# Substitutions in a minibinder against a VapC family toxin

A leucine sits on a loop of the target, its hydrophobic side chain flanked by an asparagine and an aspartate. The target is a VapC family toxin from a type II toxin-antitoxin system of Bacteroidota, and the binder is a helical miniprotein of 87 residues.

Target sequence: MSNYLLDTHVALWLLFDVDKIPNSTLQEIKNLDNEIYISAVSFWEISIKYSLNKLDLNKLNVSELPQIFKEQGYKLLPLNVDDTASFWELKSVYHKDPFDRILIWQAIKNNFTLISNDVNMSPYRTEGLQLIW

Starting binder sequence: SEEEVFREAVERLEELLEDFREGKLTPEEASEELKRIFEEAKEGLSSKAARKLYAVGRKVLKAMHREAKARGLEGVEVLFDFRMILQ

Backbone model:
Amino acid sequence: MSNYLLDTHVALWLLFDVDKIPNSTLQEIKNLDNEIYISAVSFWEISIKYSLNKLDLNKLNVSELPQIFKEQGYKLLPLNVDDTASFWELKSVYHKDPFDRILIWQAIKNNFTLISNDVNMSPYRTEGLQLIW
Amino acid sequence: SEEEVFREAVERLEELLEDFREGKLTPEEASEELKRIFEEAKEGLSSKAARKLYAVGRKVLKAMHREAKARGLEGVEVLFDFRMILQ
């Protein structure tokens, strides 16, 4: 049994462009012994991009996404006060997107494996990040 | 009606789970029947109703998977294309 946290792009690809996910990764996501989480941070990022007209949700309203993912069997990971207050413990390179940095921290803190194709996340393995693609 | 299509599909999903628990189907056969139930129902369902049916089907799939593991069988997997549900 493994616990996975999706990065924001992977969450969107699962809804709109599943062919961008490698088959081996998709098999881990579909394995019923695994738990797949989507962070509140991802919905926040999506909401911002949606409001700026930088994201096409194929006629869906962004506020529908949490329920859609729940109906599909994904678990929603809240962003709690401890997650945010402890973020200072992540030794990060400041050129990294702040949404990505908090996702990385949540993955480390919860001992979840992050699913992402972003090669710029690999340096965080030295801080305890588990990462697959 | 859409409500009748939905109710019939749910009844078929419940019957599938019962047949699986009674040993009438292999995990592969149960997975194929699950897919058939969705494919036959979705033409008569709105996107919202199809998503609700998917949620019911996911619960049935997890129950069959748990049953198969308890019996030492291979797991049951269903490939589901989200884009068809959301359209």

That leucine is target L32. In the starting design, binder helix 3 runs from target I68, E71, Q72 and G73 across to L32 and D33. All structures and binding outcomes here are computational predictions, and none has been measured. Each step changes the running best, which is initially the starting design.

## Step 1: L61V

Binder L61, on helix 3, rests against target L32. Is L61V predicted to be a gain-of-affinity substitution?

Result: No, it reduces predicted affinity and is set aside. The variant cannot be placed reliably on the target. Valine may be too short to support this version of the interface.

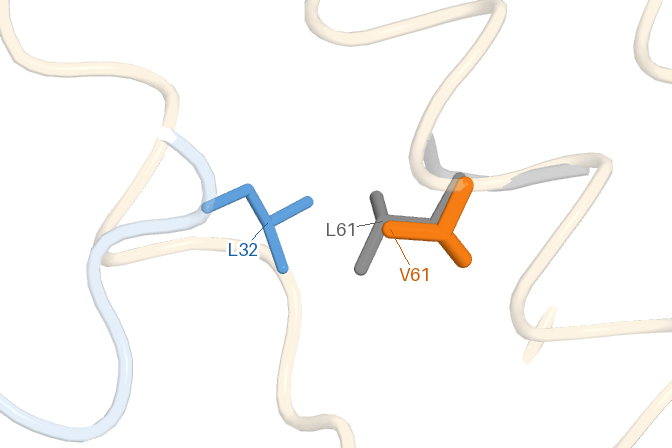
L61V beside target L32, with the old side chain gray, the new one orange and the target blue. Throughout, dashed lines are the polar contacts of just the one model drawn; the description keeps to bonds found in a majority of the models.

## Step 2: F80N

Binder F80, on helix 4, has no consistent contact with the target. Could you tell me whether F80N improves predicted affinity?

Result: Yes, predicted affinity improves, and F80N is carried forward. N80 lies against target K30. Further along, binder R83 gains a hydrogen bond to the target Q72 backbone, I85 meets target V18, and L86 forms a backbone-to-backbone hydrogen bond with target L15. The gain may come from the binder's whole tail settling onto the target.

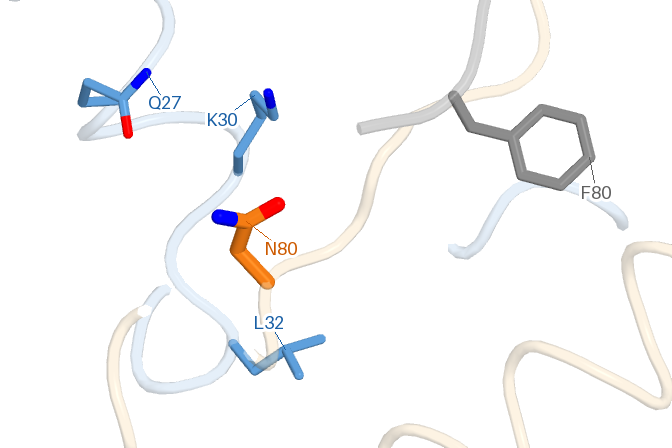
F80N near target Q27, K30 and L32, with the old binder laid onto the new pose.

## Step 3: R51Q+H65N

On helix 3, binder R51 touches target I68 and forms a salt bridge with E71, while binder H65 leans on target L32. Following R51Q+H65N, how does the binder compare with the running best?

Result: It is predicted to bind far worse, with no dependable pose, and both substitutions are dropped. Losing the charge pair or the histidine ring could be responsible, but this step cannot separate them.

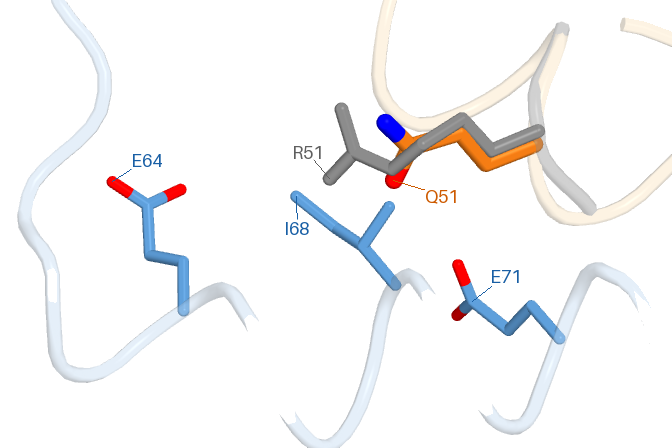
R51Q near target E64, I68 and E71, with the variant laid onto the earlier design's pose.

## Step 4: K62F

Binder K62, on helix 3, only grazes target L32. Is the effect of K62F on predicted affinity positive, negative, or null?

Result: Strongly negative in the prediction, so K62 stays. An aromatic ring near a leucine might seem a natural match, yet no reliable complex emerges. The lysine's slight contact does not explain so large a loss.

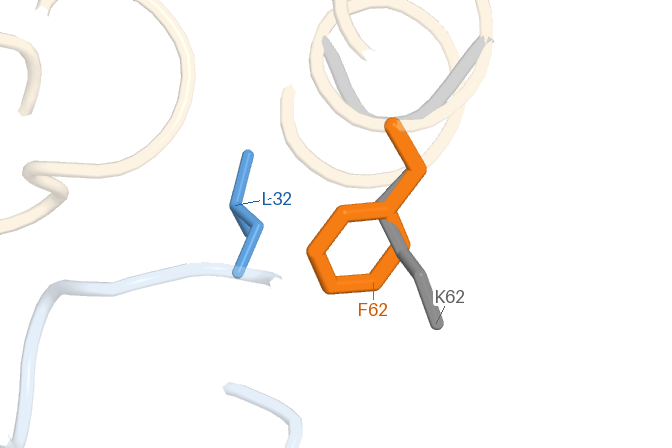
K62F near target L32, with the variant laid onto the earlier design's pose.

## Step 5: R83F+M84Y

In the binder's tail loop, R83 hydrogen-bonds to the backbone of target I29 and Q72 and touches Y74. Binder M84 has a backbone hydrogen bond to target Q72. What would you expect from R83F+M84Y?

Result: Expect stronger binding, probably, and the pair joins the running best. F83 lies against target L26 and K30, while Y84 only brushes target Q72. Binder N80 adds contact with target N31 and a hydrogen bond to the L32 backbone, binder R58 meets target Q72, and binder D81 loses its hold on target K30 and L32. A phenyl ring plausibly suits a leucine and the hydrocarbon stem of a lysine, though neither substitution is tested alone.

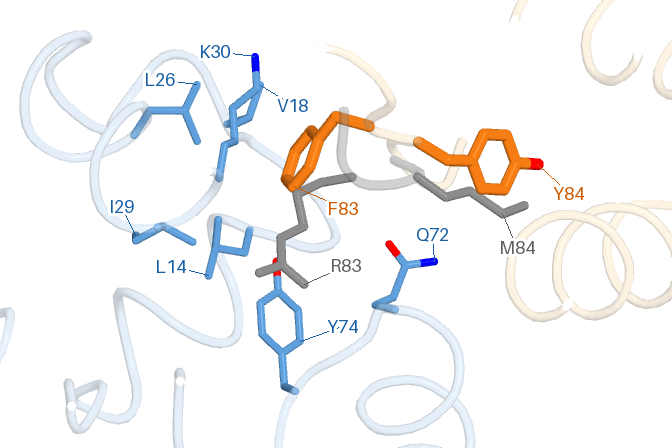
R83F+M84Y among target L14, V18, L26, I29, K30, Q72 and Y74.

## Step 6: N80Y+Y84N

Binder N80 contacts target K30 and N31 and hydrogen-bonds to the L32 backbone, while binder Y84 skims target Q72. Is N80Y+Y84N a predicted gain in affinity?

Result: No, it greatly reduces predicted affinity and is discarded. Y80 covers target K30, N31 and L32 and hydrogen-bonds to N31 instead, while N84 hardly reaches target K30. Binder K69 and F83 gain contact with target D33 and I29, but binder I85 and L86 leave target V18 and L15. The new contacts apparently do not make up for the rearrangement.

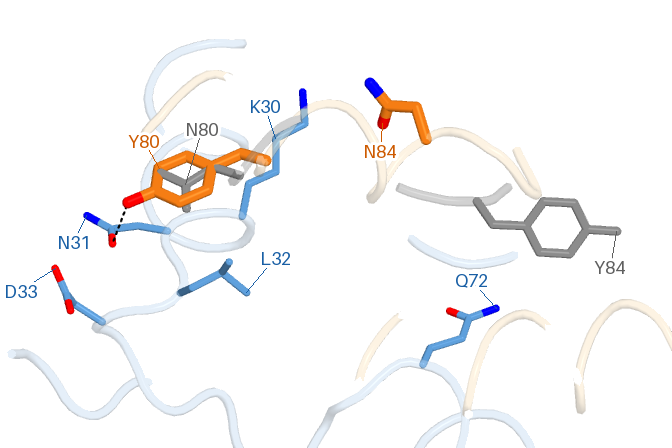
N80Y+Y84N with target K30, N31, L32, D33 and Q72.

## Step 7: L86I

Binder L86, in the tail, rests on target L15, and their backbones share a hydrogen bond. Could you say whether L86I improves predicted affinity?

Result: No, predicted affinity is about steady, and L86 stays. I86 still touches target L15 but lacks the hydrogen bond, suggesting that a similar hydrophobic side chain serves and that the bond adds little.

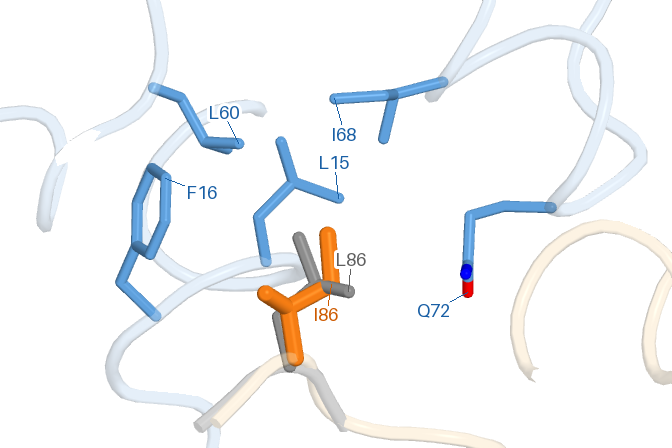
L86I with target L15, F16, L60, I68 and Q72.

## Step 8: N80W

Binder N80 sits against target K30 and N31, hydrogen-bonded to the L32 backbone. Following N80W, how does the binder compare with the running best?

Result: It is predicted to bind comparably, so N80 remains. W80 spreads over target K30, N31 and L32 without the hydrogen bond. Target K30 gains a salt bridge with binder D81 and contact with binder Y84, while the tail releases target V18 and L15. The gains and losses may roughly cancel.

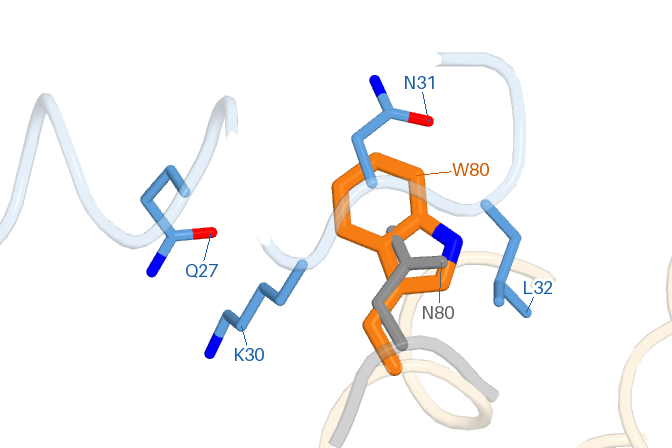
N80W with target Q27, K30, N31 and L32.

## Step 9: R58S

Binder R58, on helix 3, lies along target Q72 and G73 and hydrogen-bonds to the Q72 backbone. Is the predicted effect of R58S on affinity positive, negative, or null?

Result: Negative, by a large computed margin, and R58 is retained. S58 makes only glancing contact with target G73, and a new salt bridge from binder K52 to target E71 does not compensate. Serine is probably too short to reach the backbone that arginine engages.

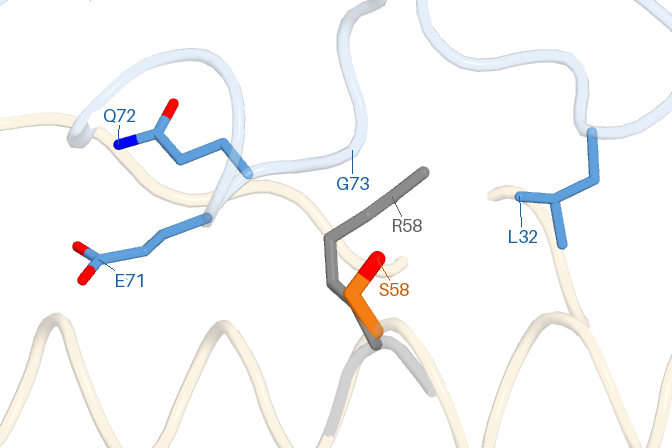
R58S with target L32, E71, Q72 and G73.

## Step 10: H65K

Binder H65, on helix 3, rests against target L32. What would you expect if H65K were applied?

Result: Expect weaker binding, likely, so H65 stays. K65 hydrogen-bonds to target N31 and forms a salt bridge with D33, and binder D81 returns to target K30. However, binder N80 loses target N31 and its bond to the L32 backbone, and binder R58 shifts its packing from target Q72 to L32. The added polar contacts seem to displace a more favorable arrangement.

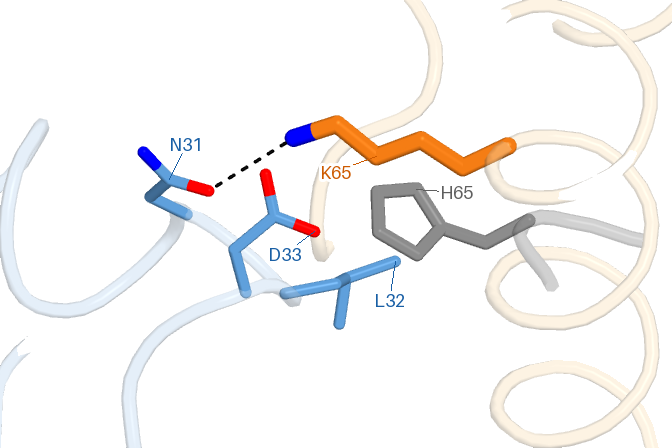
H65K with target N31, L32 and D33.

## Step 11: K69V

Binder K69, on helix 3, forms a salt bridge with target D33. Is K69V predicted to be a gain-of-affinity substitution?

Result: No, it sharply reduces predicted affinity and is not kept. The variant finds no trustworthy position on the target. Valine is short and uncharged, so losing the pairing with the aspartate is a likely cause.

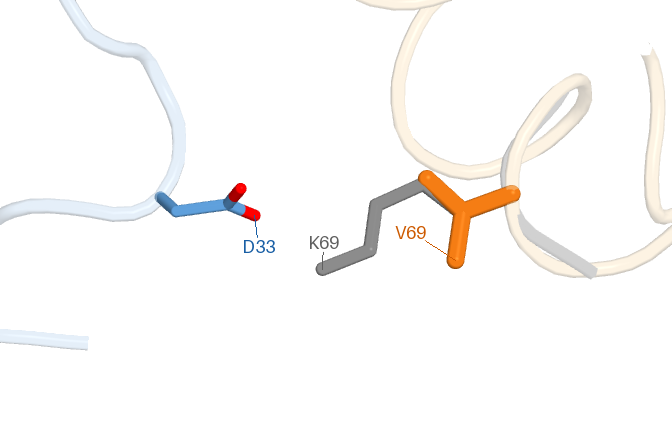
K69V near target D33, with the variant laid onto the earlier design's pose.

## Step 12: H65N

Binder H65 touches target L32, and this time R51 is left alone. Could you tell me whether H65N improves predicted affinity?

Result: No, predicted affinity drops steeply, the pose becomes uncertain, and H65 remains. This substitution alone could therefore account for step 3. Since neither asparagine nor lysine matches histidine, its flat ring may be what suits target L32.

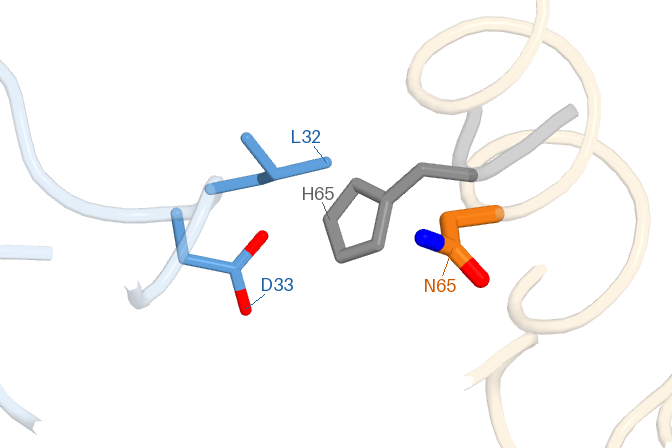
H65N with target L32 and D33.

## Step 13: L61V

Binder L61 still contacts target L32, in a design now carrying F80N+R83F+M84Y. Following L61V, how does the binder compare with the running best?

Result: It is predicted to bind better, and L61V is carried forward. V61 keeps the contact with target L32, while binder L86 loses its backbone hydrogen bond with target L15. These contacts do not explain the gain. The same substitution loses in step 1, so its effect depends on the rest of the binder; perhaps the altered tail holds a pose that suits a smaller side chain.

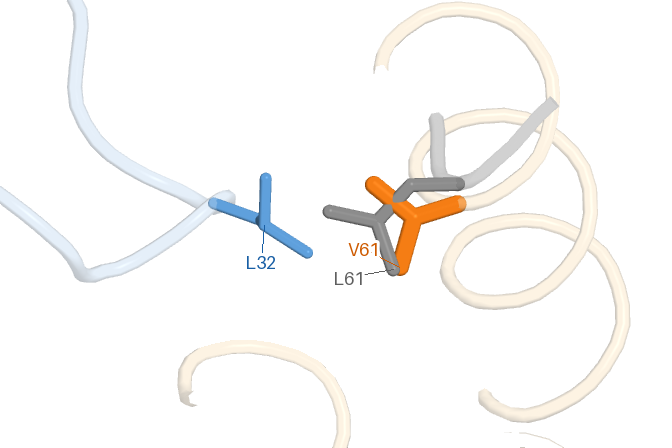
L61V beside target L32.

## Step 14: D81L+L86R

Binder D81, on helix 4, lightly touches target K30, and binder L86 rests on target L15. Is the predicted effect of D81L+L86R on affinity positive, negative, or null?

Result: Heavily negative as computed, with no reliable pose, and the pair is dropped. It removes an acid near a lysine and puts a charge against a leucine. Either could be costly, and neither is tested separately.

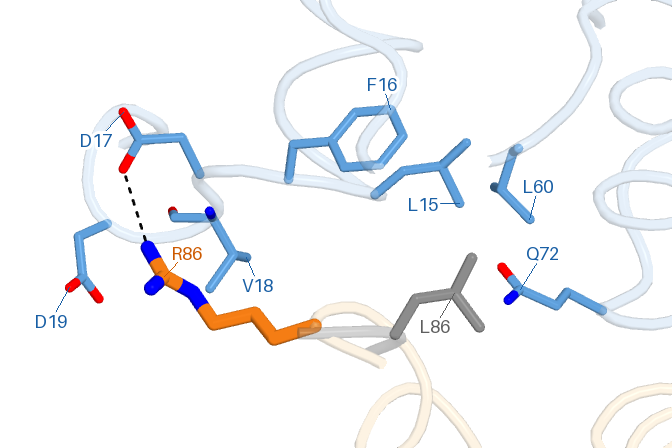
L86R with target L15, F16, D17, V18, D19, L60 and Q72.

## Step 15: N80Y

Binder N80 meets target K30 and N31 and hydrogen-bonds to the L32 backbone. What would you expect from N80Y on its own?

Result: Expect much weaker binding, likely, so N80 stays. The modelled complex is too uncertain to show new contacts. The lost hydrogen bond may contribute, but tryptophan is larger, also lacks that bond, and is tolerated in step 8, before L61V. Neither bulk nor the bond fully explains the result.

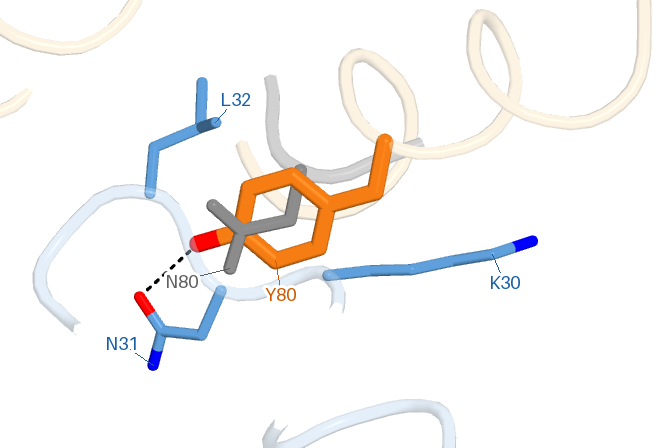
N80Y with target K30, N31 and L32.

## Step 16: H65N+N80H

Binder H65 now touches target L32 and D33, while binder N80 engages target K30, N31 and the L32 backbone. Is H65N+N80H a predicted gain in affinity?

Result: No, predicted affinity falls a long way, no convincing pose is found, and neither substitution is kept. H65N is very damaging by itself in step 12 and may be enough here, leaving the effect of N80H unknown.

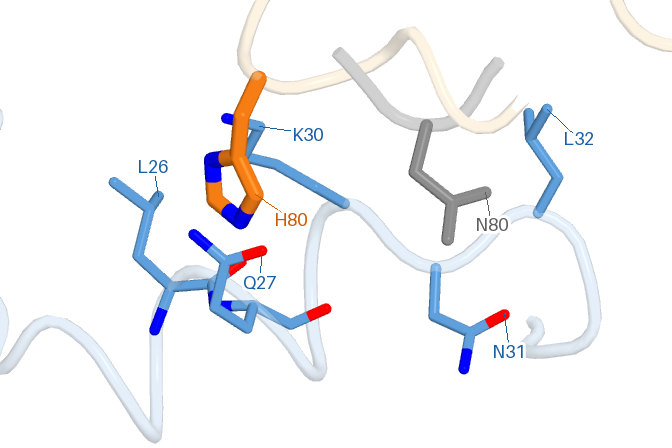
N80H near target L26, Q27, K30, N31 and L32, with the variant laid onto the earlier design's pose.

## Step 17: K69R

Binder K69 lies against target D33 and forms a salt bridge with it. Could you say whether K69R improves predicted affinity?

Result: No, predicted affinity is roughly steady, and K69 stays. R69 preserves the salt bridge with target D33. Taken with K69V, this suggests that a long, positively charged side chain matters more than which one is used.

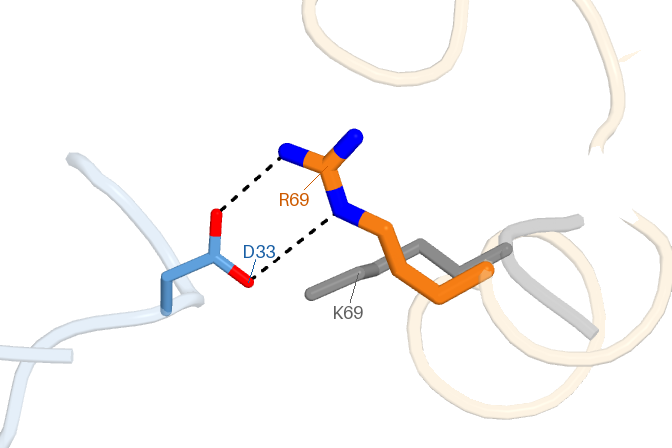
K69R beside target D33.

## The resulting design

The overall best is the design from step 13, carrying L61V+F80N+R83F+M84Y. It is predicted to bind far better than the starting design, and its interface is modelled with confidence.

Final binder sequence: SEEEVFREAVERLEELLEDFREGKLTPEEASEELKRIFEEAKEGLSSKAARKLYAVGRKVVKAMHREAKARGLEGVEVLNDFFYILQ

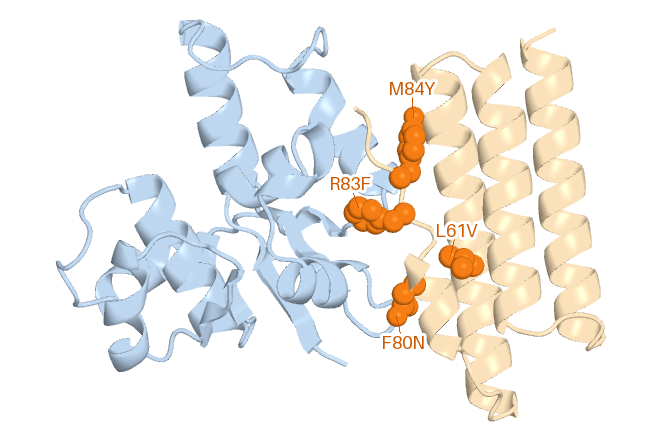
The whole final complex, with the target pale blue, the binder pale orange and the side chains that differ from the start as orange spheres.

## What does this target want from a binder?

Along binder helix 3, the predictions favor arginine at 58 to reach the target Q72 backbone, histidine at 65 against target L32 and D33, and lysine or arginine at 69 to pair with D33. They favor an aliphatic side chain at 61 against target L32, with valine ahead of leucine only once the substitutions at 80, 83 and 84 are present. Binder R51, Y54 and A55 cover target I68, E71 and Q72, though none is tested alone.

In helix 4 and the tail, the predictions favor asparagine at 80 against target K30, N31 and the L32 backbone, with tryptophan comparable where tried. They favor phenylalanine at 83, over target L26 and K30, introduced together with tyrosine at 84. Hydrophobic binder residues 85 and 86 meet target V18 and L15, and the backbone hydrogen bond at 86 appears dispensable.

The predictions disfavor serine at 58, phenylalanine at 62, asparagine or lysine at 65, valine at 69, tyrosine at 80, and the pair D81L+L86R. They also suggest judging a new contact by what it displaces, and retrying a rejected substitution once the rest of the interface has changed.